The target was RNA 2',3'-cyclic phosphodiesterase from Rhodobacterales.

Target sequence: MRAFLAIALSDAAIAALSRLQAGLPLGRPVAPENLHLTLAFLGDQPEEALEALHEELERLAVKPFTLHFTGLGRFGAAKPRLIFADVAPDPALLKLREDILRALRRAGLSAPKERFHPHVTLARLGGNAGSGREAEVLQGFFERFGDTLLPEVPVTCFGLYRSVLHPKGARYDRLADYGAAAI

Starting minibinder: MDEIDEIRELFEEDGSNSLKARLAFRRMKEQGMSIEEIEDLIEEVADESGNDLLEYILYRILEEYFEE

Predicted starting complex, target first:
């Protein structure tokens, strides 16, 4: 089962991010229902491993905190491949990430080794994004929207999700919740 | 093994193992591949698999490797 841990966004943040996506006239936008902040990618895991992880995650104390967006970014060295909204690596978010990494290790799962870069992916830019006109359109997008103020996101819990591949894009099923609001 | 087949293996074996990904990227760089060429392979395999989350992770690992 392909799985990941993530924070779901507030309706206000989804609405604001969807308006940004509408301002990008190229690429493949992430469906609004799929907008999220990934805490850890788990990959394809057997059910027994996810059950062990679930038991460890239920023991976490998740204190409420707030996510803050810090701007727009892009990935790709020679050409842009992904567009994202950056999230401030505030101490509470970093602590939650560290608690999750400890829970992964206790469950016998590999912990991610790459540097944590909290963000919300907005769109995939296909092979056309590096061409002259489309590169200019993308530059115009960042000039117009790069300083957009985005609403804060209150966080009381995070979730375990299954990623299911479909011809129309990935679908995410929420399997479990963890935190003060989780029942 | 072709470079694209190495990328496919990362996608099949759960590419959360950043060491395996870094070793693959090192071999590709030693073969003379640019970061753009490696990113093109990642994009192609991500499109085949529909694994957008792993695509992002591999771009991050690649960026960190080339900064070293």
């Amino acid at each position: 089962m392909r799985a990941f841990l993530a924070i779901a966004l507030s309706d206000a943040a989804i609405a604001a991010l969807s308006r940004l996506q509408a301002g990008l006239p190229l690429g493949r936008p992430v469906a609004p229902e799929n907008l999220h902040l990934t805490l850890a990618f788990l990959g394809d895991q057997p059910e027994e491993a996810l059950e062990a992880l679930h038991e460890e995650l239920e023991r976490l104390a998740v204190k409420p905190f707030t996510l803050h967006f810090t701007g727009l970014g892009r990935f790709g060295a020679a050409k842009p491949r992904l567009i994202f909204a950056d999230v401030a690596p505030d101490p509470a978010l970093l602590k939650l990430r560290e608690d999750i990494l400890r829970a992964l290790r206790r469950a016998g799962l590999s912990a991610p080794k790459e540097r944590f870069h909290p963000h919300v992916t907005l769109a995939r830019l296909g092979g056309n994004a590096g061409s002259g006109r489309e590169a200019e359109v993308l530059q115009g997008f960042f000039e117009r929207f790069g300083d957009t103020l985005l609403p804060e996101v209150p966080v009381t819990c995070f979730g375990l999700y299954r990623s299911v591949l479909h011809p129309k894009g990935a679908r995410y099923d929420r399997l479990a919740d963890y935190g003060a609001a989780a029942i | 093994m072709d470079e694209i087949d190495e990328i496919r293996e990362l996608f099949e074996e759960d590419g959360s193992n950043s060491l395996k990904a870094r070793l693959a990227f090192r071999r590709m760089k030693e073969q003379g591949m640019s970061i753009e060429e490696i990113e093109d392979l990642i994009e192609e395999v991500a499109d085949e698999s529909g694994n957008d989350l792993l695509e992002y992770i591999l771009y991050r690992i690649l960026e960190e490797y080339f900064e070293e």

Every structure and outcome here was computed, not measured.

## Candidate 1

The binder received phenylalanine in place of Ile35, which rested on target Ala77, and alanine in place of Glu64, which hydrogen-bonded to the target's Arg115 backbone. The predicted verdict was detrimental. No reliable binding arrangement emerged; added bulk or the missing hydrogen bond could have been responsible.

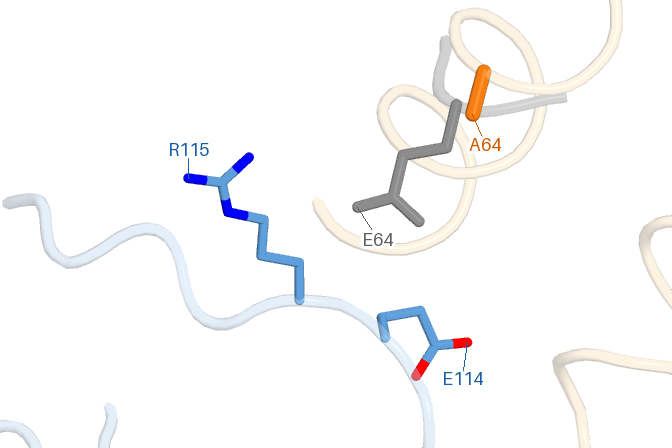
Alanine in place of Glu64 near target Glu114 and Arg115, with the old side chain gray, the new orange and target residues blue. In every panel, a dashed line is a polar contact in that particular model; the text follows the consensus of the predictions, so the two can differ.

## Candidate 2

This candidate had glutamine in place of Ser18, threonine in place of Ile35 and arginine in place of Ile61. Of these, only Ile35 had made firm contact, with target Ala77. Predicted affinity was essentially unaltered, and the starting design stayed. Gln18 lay against target Glu114 and Arg61 salt-bridged to it, while Thr35 disengaged, so gains and losses perhaps cancelled.

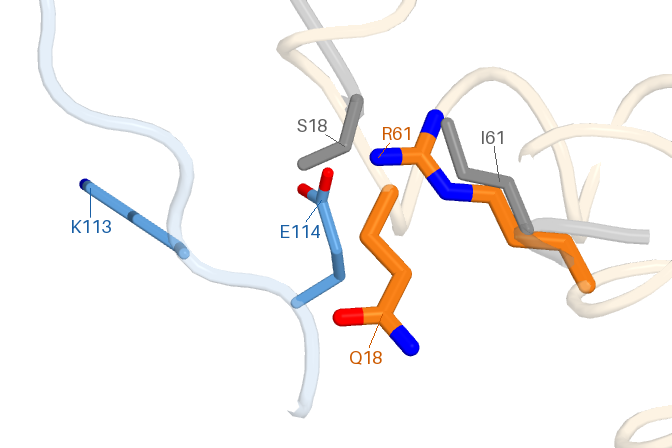
Glutamine in place of Ser18 and arginine in place of Ile61, near target Lys113 and Glu114.

## Candidate 3

Arginine went in place of Glu39, arginine in place of Leu53 and phenylalanine in place of Glu64. On the target, Glu39 had engaged Gly76, Ala77 and Arg81, Leu53 had touched Phe4 and Phe41, and Glu64 had bonded to Arg115. These mutations yielded a far looser predicted binder, with no dependable placement. Positive charge probably suited neither Arg81's neighbourhood nor the aromatic patch.

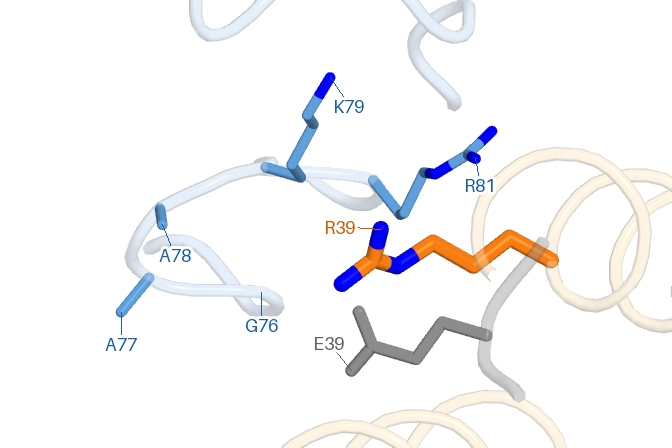
Arginine in place of Glu39, near target Gly76 to Lys79 and Arg81.

## Candidate 4

Next came aspartate in place of Glu36, which touched target Ala78 and Arg81, and phenylalanine in place of Tyr59, which lay against target Arg81 and Leu82. The modelled binder appeared to hold about as tightly, and neither mutation was kept. Asp36 added a salt bridge to target Arg81 and Phe59 reached target Phe75, while binder Asp14 left target Gly43. Preserving the acid and the ring likely explained the indifference.

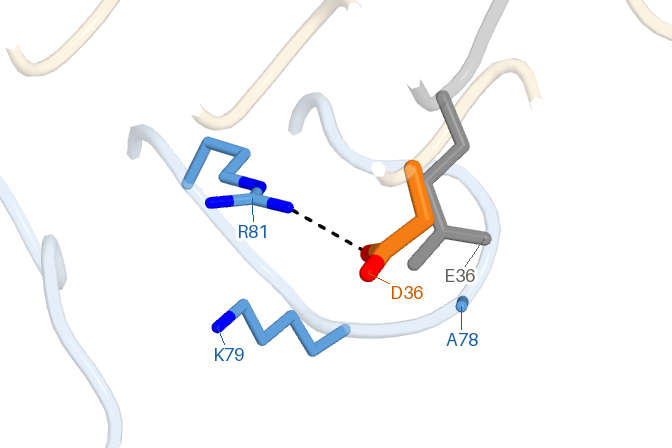
Aspartate in place of Glu36, near target Ala78, Lys79 and Arg81.

## Candidate 5

The mutations were tryptophan in place of Ser49, glutamine in place of Asp52 and phenylalanine in place of Arg60. On the target, Ser49 had grazed Leu165, Asp52 had paired with Arg124, and Arg60 had touched Phe75 and hydrogen-bonded to His117. Afterwards, binding was expected to be much looser. The complex was uncertain, but losing two polar interactions while adding bulk was a plausible cause.

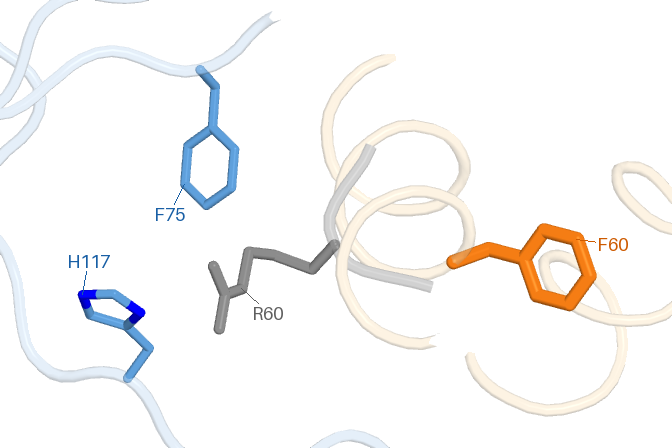
Phenylalanine in place of Arg60, overlaid on the earlier pose near target Phe75 and His117.

## Candidate 6

Tyrosine in place of Glu39 removed a partner of target Arg81. With it came isoleucine in place of Tyr56, which contacted target Phe75, Leu82 and His119, and glutamate in place of Tyr59, beside target Arg81 and Leu82. The prediction judged this strongly detrimental and gave no trustworthy pose. Stripping two rings from a largely hydrophobic surface may have contributed.

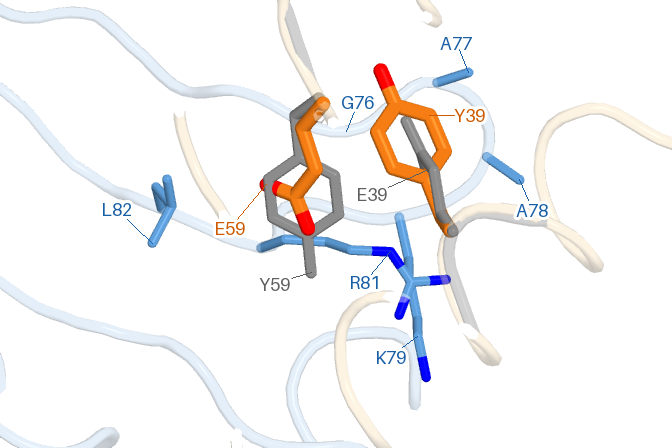
Tyrosine in place of Glu39 and glutamate in place of Tyr59, overlaid on the earlier pose near target Ala77, Arg81 and Leu82.

## Candidate 7

This one carried lysine in place of Glu55, isoleucine in place of Arg60 and tryptophan in place of Glu64. The originals had made polar contacts with target Arg124, His117 and Arg115, respectively. Predicted affinity was severely compromised, and the binder could not be placed reliably. Lysine facing an arginine suggested repulsion, though the other losses could also have mattered.

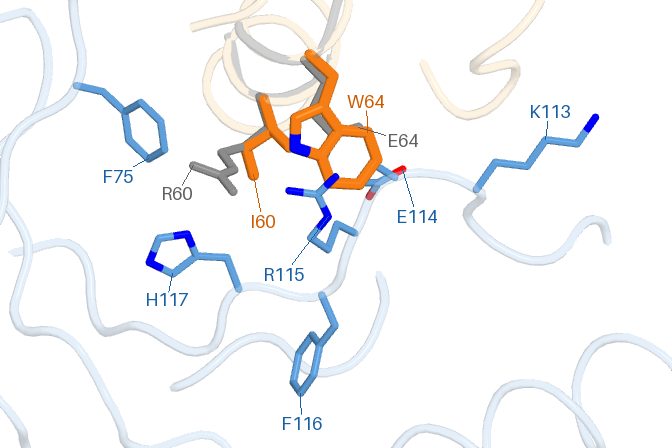
Tryptophan in place of Glu64 and isoleucine in place of Arg60, overlaid on the earlier pose near target Phe75, Arg115 and His117.

## Candidate 8

Aspartate went in place of Glu39 and methionine in place of Glu43. Both glutamates had salt-bridged to target Arg81, also bonding to the target backbone at Ala77 and Gly127, respectively. The pair yielded a looser predicted binder. In a shifted pose, Asp39 kept its polar contacts and Met43 leaned on Arg81, but binder Glu36 lost its backbone hydrogen bond to that arginine. The cost may have come from this rearrangement more than from either side chain.

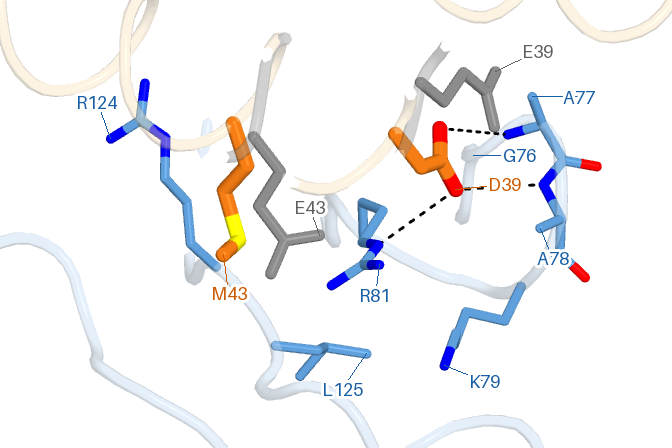
Aspartate in place of Glu39 and methionine in place of Glu43, near target Ala77, Arg81 and Arg124.

## Candidate 9

The binder took asparagine in place of Asp14, glutamine in place of Ile35 and methionine in place of Glu43. On the target, Asp14 had touched Gly43, Ile35 had met Ala77, and Glu43 had held Arg81 and Gly127. In the model it appeared to bind far more tightly, and it became the working design.

Asn14 bonded to the target's Ser110 backbone, Gln35 stayed on Ala77, and Met43 settled on target Gly126. The pose shifted: binder Glu48 and Ser49 gained backbone hydrogen bonds with target Arg2, and binder Asp52 exchanged target Arg124 for Thr38. Since Met43 also featured in candidate 8, the benefit probably depended on the combination and its new seating.

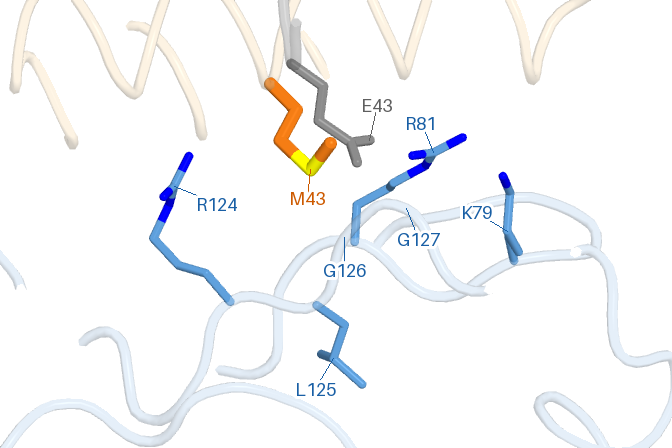
Methionine in place of Glu43, near target Arg81, Gly126 and Gly127.

## Candidate 10

Valine went in place of Gly15, arginine in place of Glu55 and phenylalanine in place of Tyr56. Gly15 had brushed target Lys113 and Glu114, and Glu55 had paired with target Arg124. Tyr56 had sat among target Phe75, Phe84, His117 and His119, hydrogen-bonding to Asp86. Much looser binding was predicted afterwards, with no settled pose. Charge reversal, the missing hydroxyl and a less flexible loop were all possible reasons.

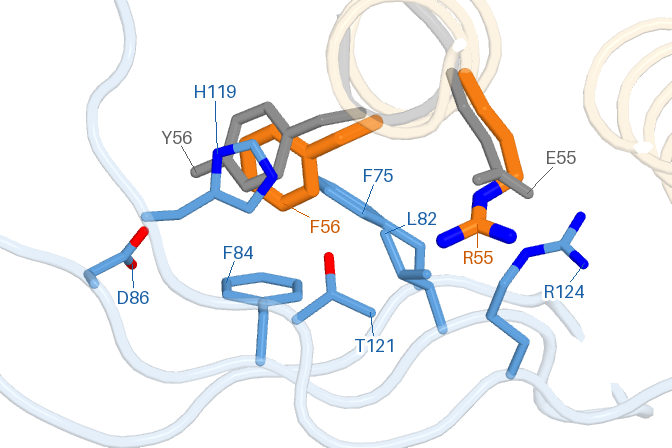
Phenylalanine in place of Tyr56 and arginine in place of Glu55, overlaid on the earlier pose near target Phe84, Asp86 and Arg124.

## Candidate 11

Leucine in place of Asn14 and glutamate in place of Ser49 altered residues bonded to target Ser110 and Arg2, while asparagine in place of Tyr56 changed the aromatic pocket's occupant. The computed verdict was strongly detrimental. No convincing complex formed; asparagine was probably too short to fill the pocket and reach target Asp86.

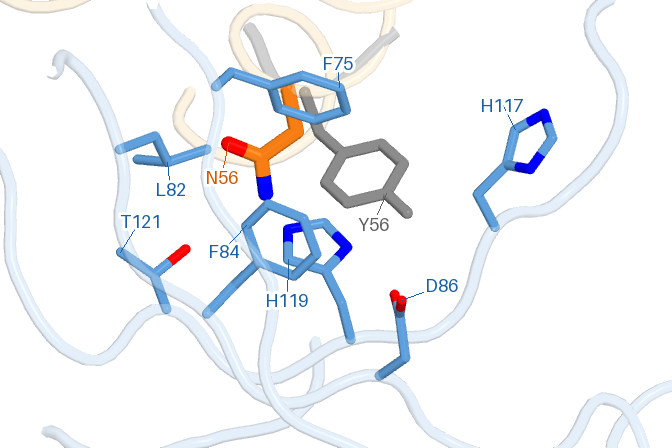
Asparagine in place of Tyr56, overlaid on the earlier pose near target Phe75, Phe84, Asp86 and His119.

## Candidate 12

This candidate put aspartate in place of Glu39, which engaged target Gly76, Ala77 and Arg81, and serine in place of Ile57, which lay against target Glu114 and His117. Predicted affinity improved, making this the working design. Asp39 still touched Arg81 but lacked the old salt bridge and hydrogen bond, and Ser57 made only glancing contact. Elsewhere, binder Leu53 reached target Phe116 and binder Glu63 bonded to the target's Gly76 backbone. Smaller side chains may have eased the fit, though their own contacts did not explain the gain.

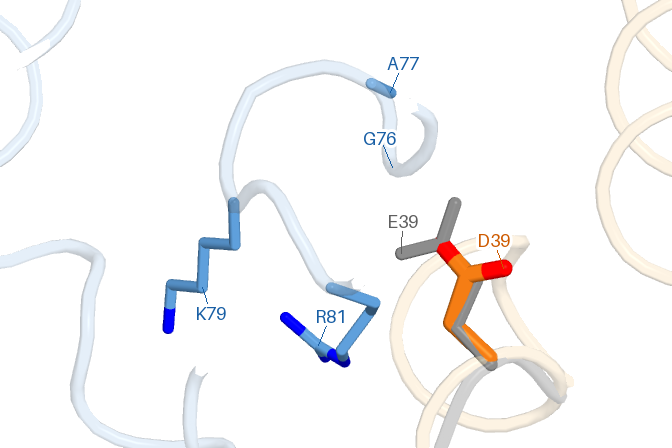
Aspartate in place of Glu39, near target Gly76, Ala77, Lys79 and Arg81.

## Candidate 13

The mutations were aspartate in place of Glu36, threonine in place of Leu54 and leucine in place of Tyr59. On the target, Glu36 had engaged Lys79 and Arg81, Leu54 had skimmed Glu114, and Tyr59 had covered Phe75, Arg81 and Leu82. Together they yielded a tighter predicted binder, which became the working design.

Asp36 hydrogen-bonded to the target backbone at Ala78 and Lys79, Thr54 bonded to target Glu114, and Leu59 retained target Phe75 and Leu82. The added polar contacts plausibly helped, although Asp36 had brought no net gain in candidate 4.

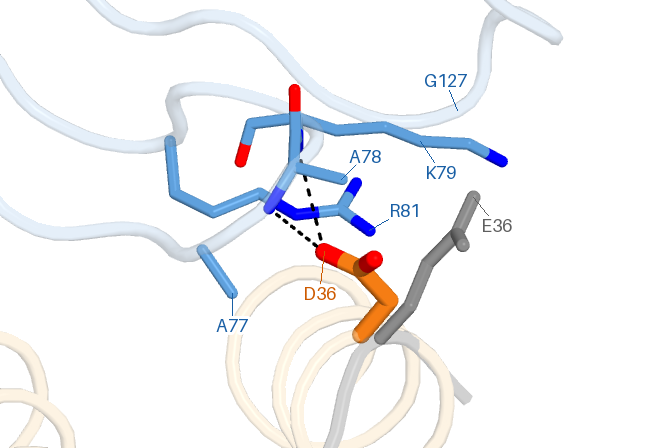
Aspartate in place of Glu36, near target Ala78, Lys79 and Arg81.

## Candidate 14

Threonine went in place of Ser16, glutamate in place of Asp52 and asparagine in place of Leu53. On the target, Ser16 had grazed Glu114, Asp52 had hydrogen-bonded to His36 and Thr38, and Leu53 had nestled against Thr38, Ala40 and Phe116. The modelled binder appeared to hold less tightly. All three new residues made only marginal contact, suggesting that the longer acid misfitted or that asparagine could not replace leucine's hydrophobic packing.

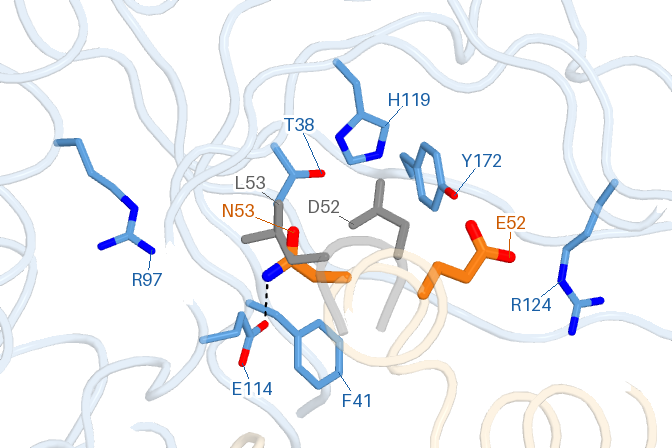
Asparagine in place of Leu53 and glutamate in place of Asp52, near target Thr38, Phe41, Arg124 and Tyr172.

## Candidate 15

The binder received isoleucine in place of Gln35, glutamine in place of Ser49 and isoleucine in place of Leu59. Their target partners had been Ala77, Arg2, and Phe75 with Leu82, respectively. Afterwards, it was expected to bind far more loosely. Without a reliable pose the cause stayed unclear, though isoleucine's branching near the backbone may have suited helical position 59 poorly.

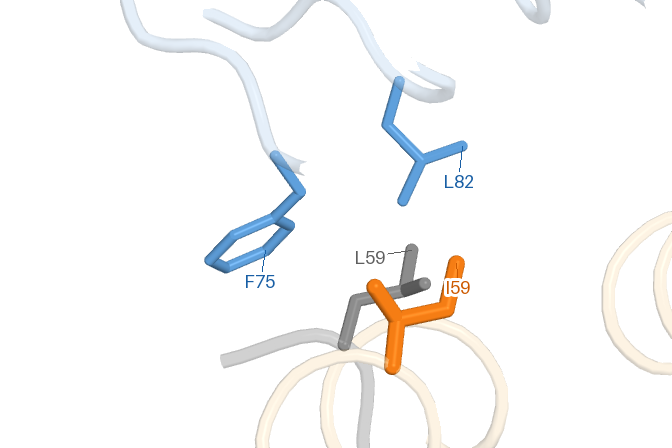
Isoleucine in place of Leu59, near target Phe75 and Leu82.

## Candidate 16

This one had arginine in place of Ser16, isoleucine in place of Leu59 and glutamine in place of Arg60. On the target, Ser16 had brushed Glu114, Leu59 had touched Phe75 and Leu82, and Arg60 had held Phe75 and His117. The prediction rated the set strongly detrimental. Arg16 bonded to target Ser110 and Ile59 kept leucine's partners, but Gln60 lost His117, and binder Gln35 and Asp36 slipped off target Ala77 and Ala78. Those losses probably outweighed the gains.

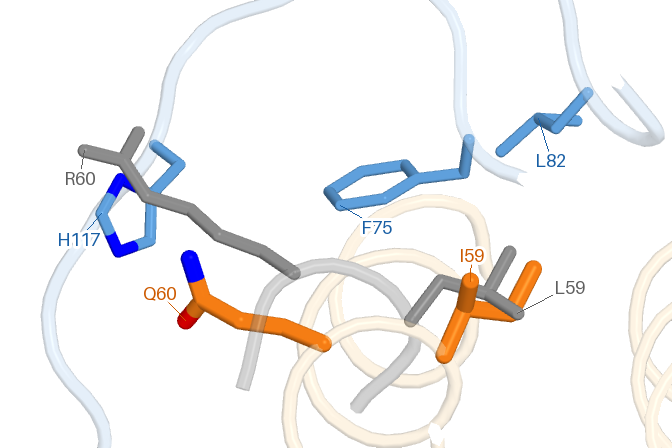
Isoleucine in place of Leu59 and glutamine in place of Arg60, near target Phe75, Leu82 and His117.

## Candidate 17

Serine went in place of Asp36, phenylalanine in place of Leu53 and glutamate in place of Tyr56. The originals had held the target's Ala78 loop, Thr38 patch and aromatic pocket, respectively. The mutations yielded a much looser predicted binder of uncertain placement. An acid near target Asp86 was likely unfavorable, and Phe53 may have crowded its site.

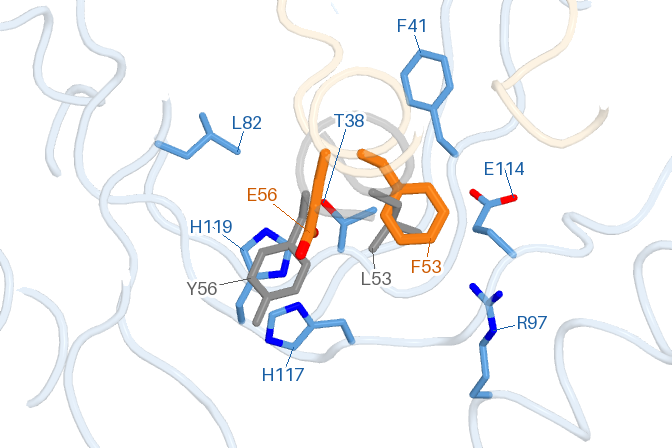
Phenylalanine in place of Leu53 and glutamate in place of Tyr56, near target Thr38, Phe41, His117 and His119.

## The final design and what the predictions favored

Candidate 13 was the overall best, predicted to bind far better than the start and with a confidently modelled interface. It carried Asn14, Gln35, Asp36, Asp39, Met43, Thr54, Ser57 and Leu59.

Final sequence: MDEIDEIRELFEENGSNSLKARLAFRRMKEQGMSQDEIDDLIMEVADESGNDLTEYSLLRILEEYFEE

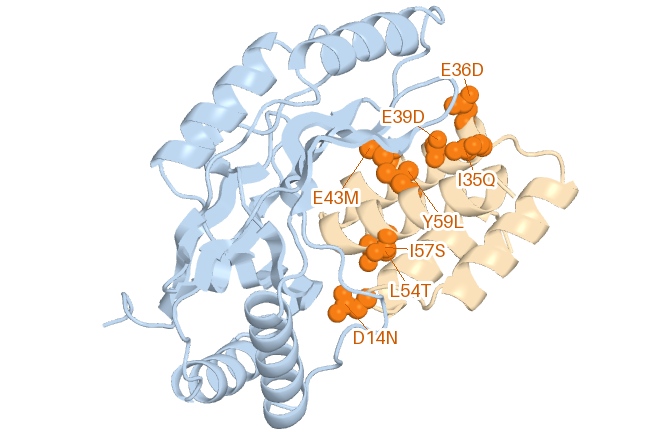
The final complex, with the target pale blue, the binder pale orange and side chains differing from the start as orange spheres.

Because mutations always came in groups, the preferences at single positions remained inferences. On the binder's fourth helix, the predictions favored tyrosine at 56, its ring in the aromatic pocket and its hydroxyl on target Asp86. Around it they favored a short acid at 52 for target His36 and Thr38, leucine at 53 for hydrophobic packing, a small hydrogen-bond donor at 54 for target Glu114, an acid at 55 for target Arg124, and arginine at 60 for target Phe75 and His117. Position 59 accepted leucine or an aromatic ring.

On the third helix, they favored acids at 36, 39 and 40 beside the target's Lys79 and Arg81 loop, methionine at 43 in combination with Asn14 and Gln35, and a small serine at 49 near target Arg2. They disfavored candidates that replaced Tyr56, Leu53, Asp52 or Arg60, put positive charge at 39 or 55, enlarged Ser49, or placed isoleucine or glutamate at 59.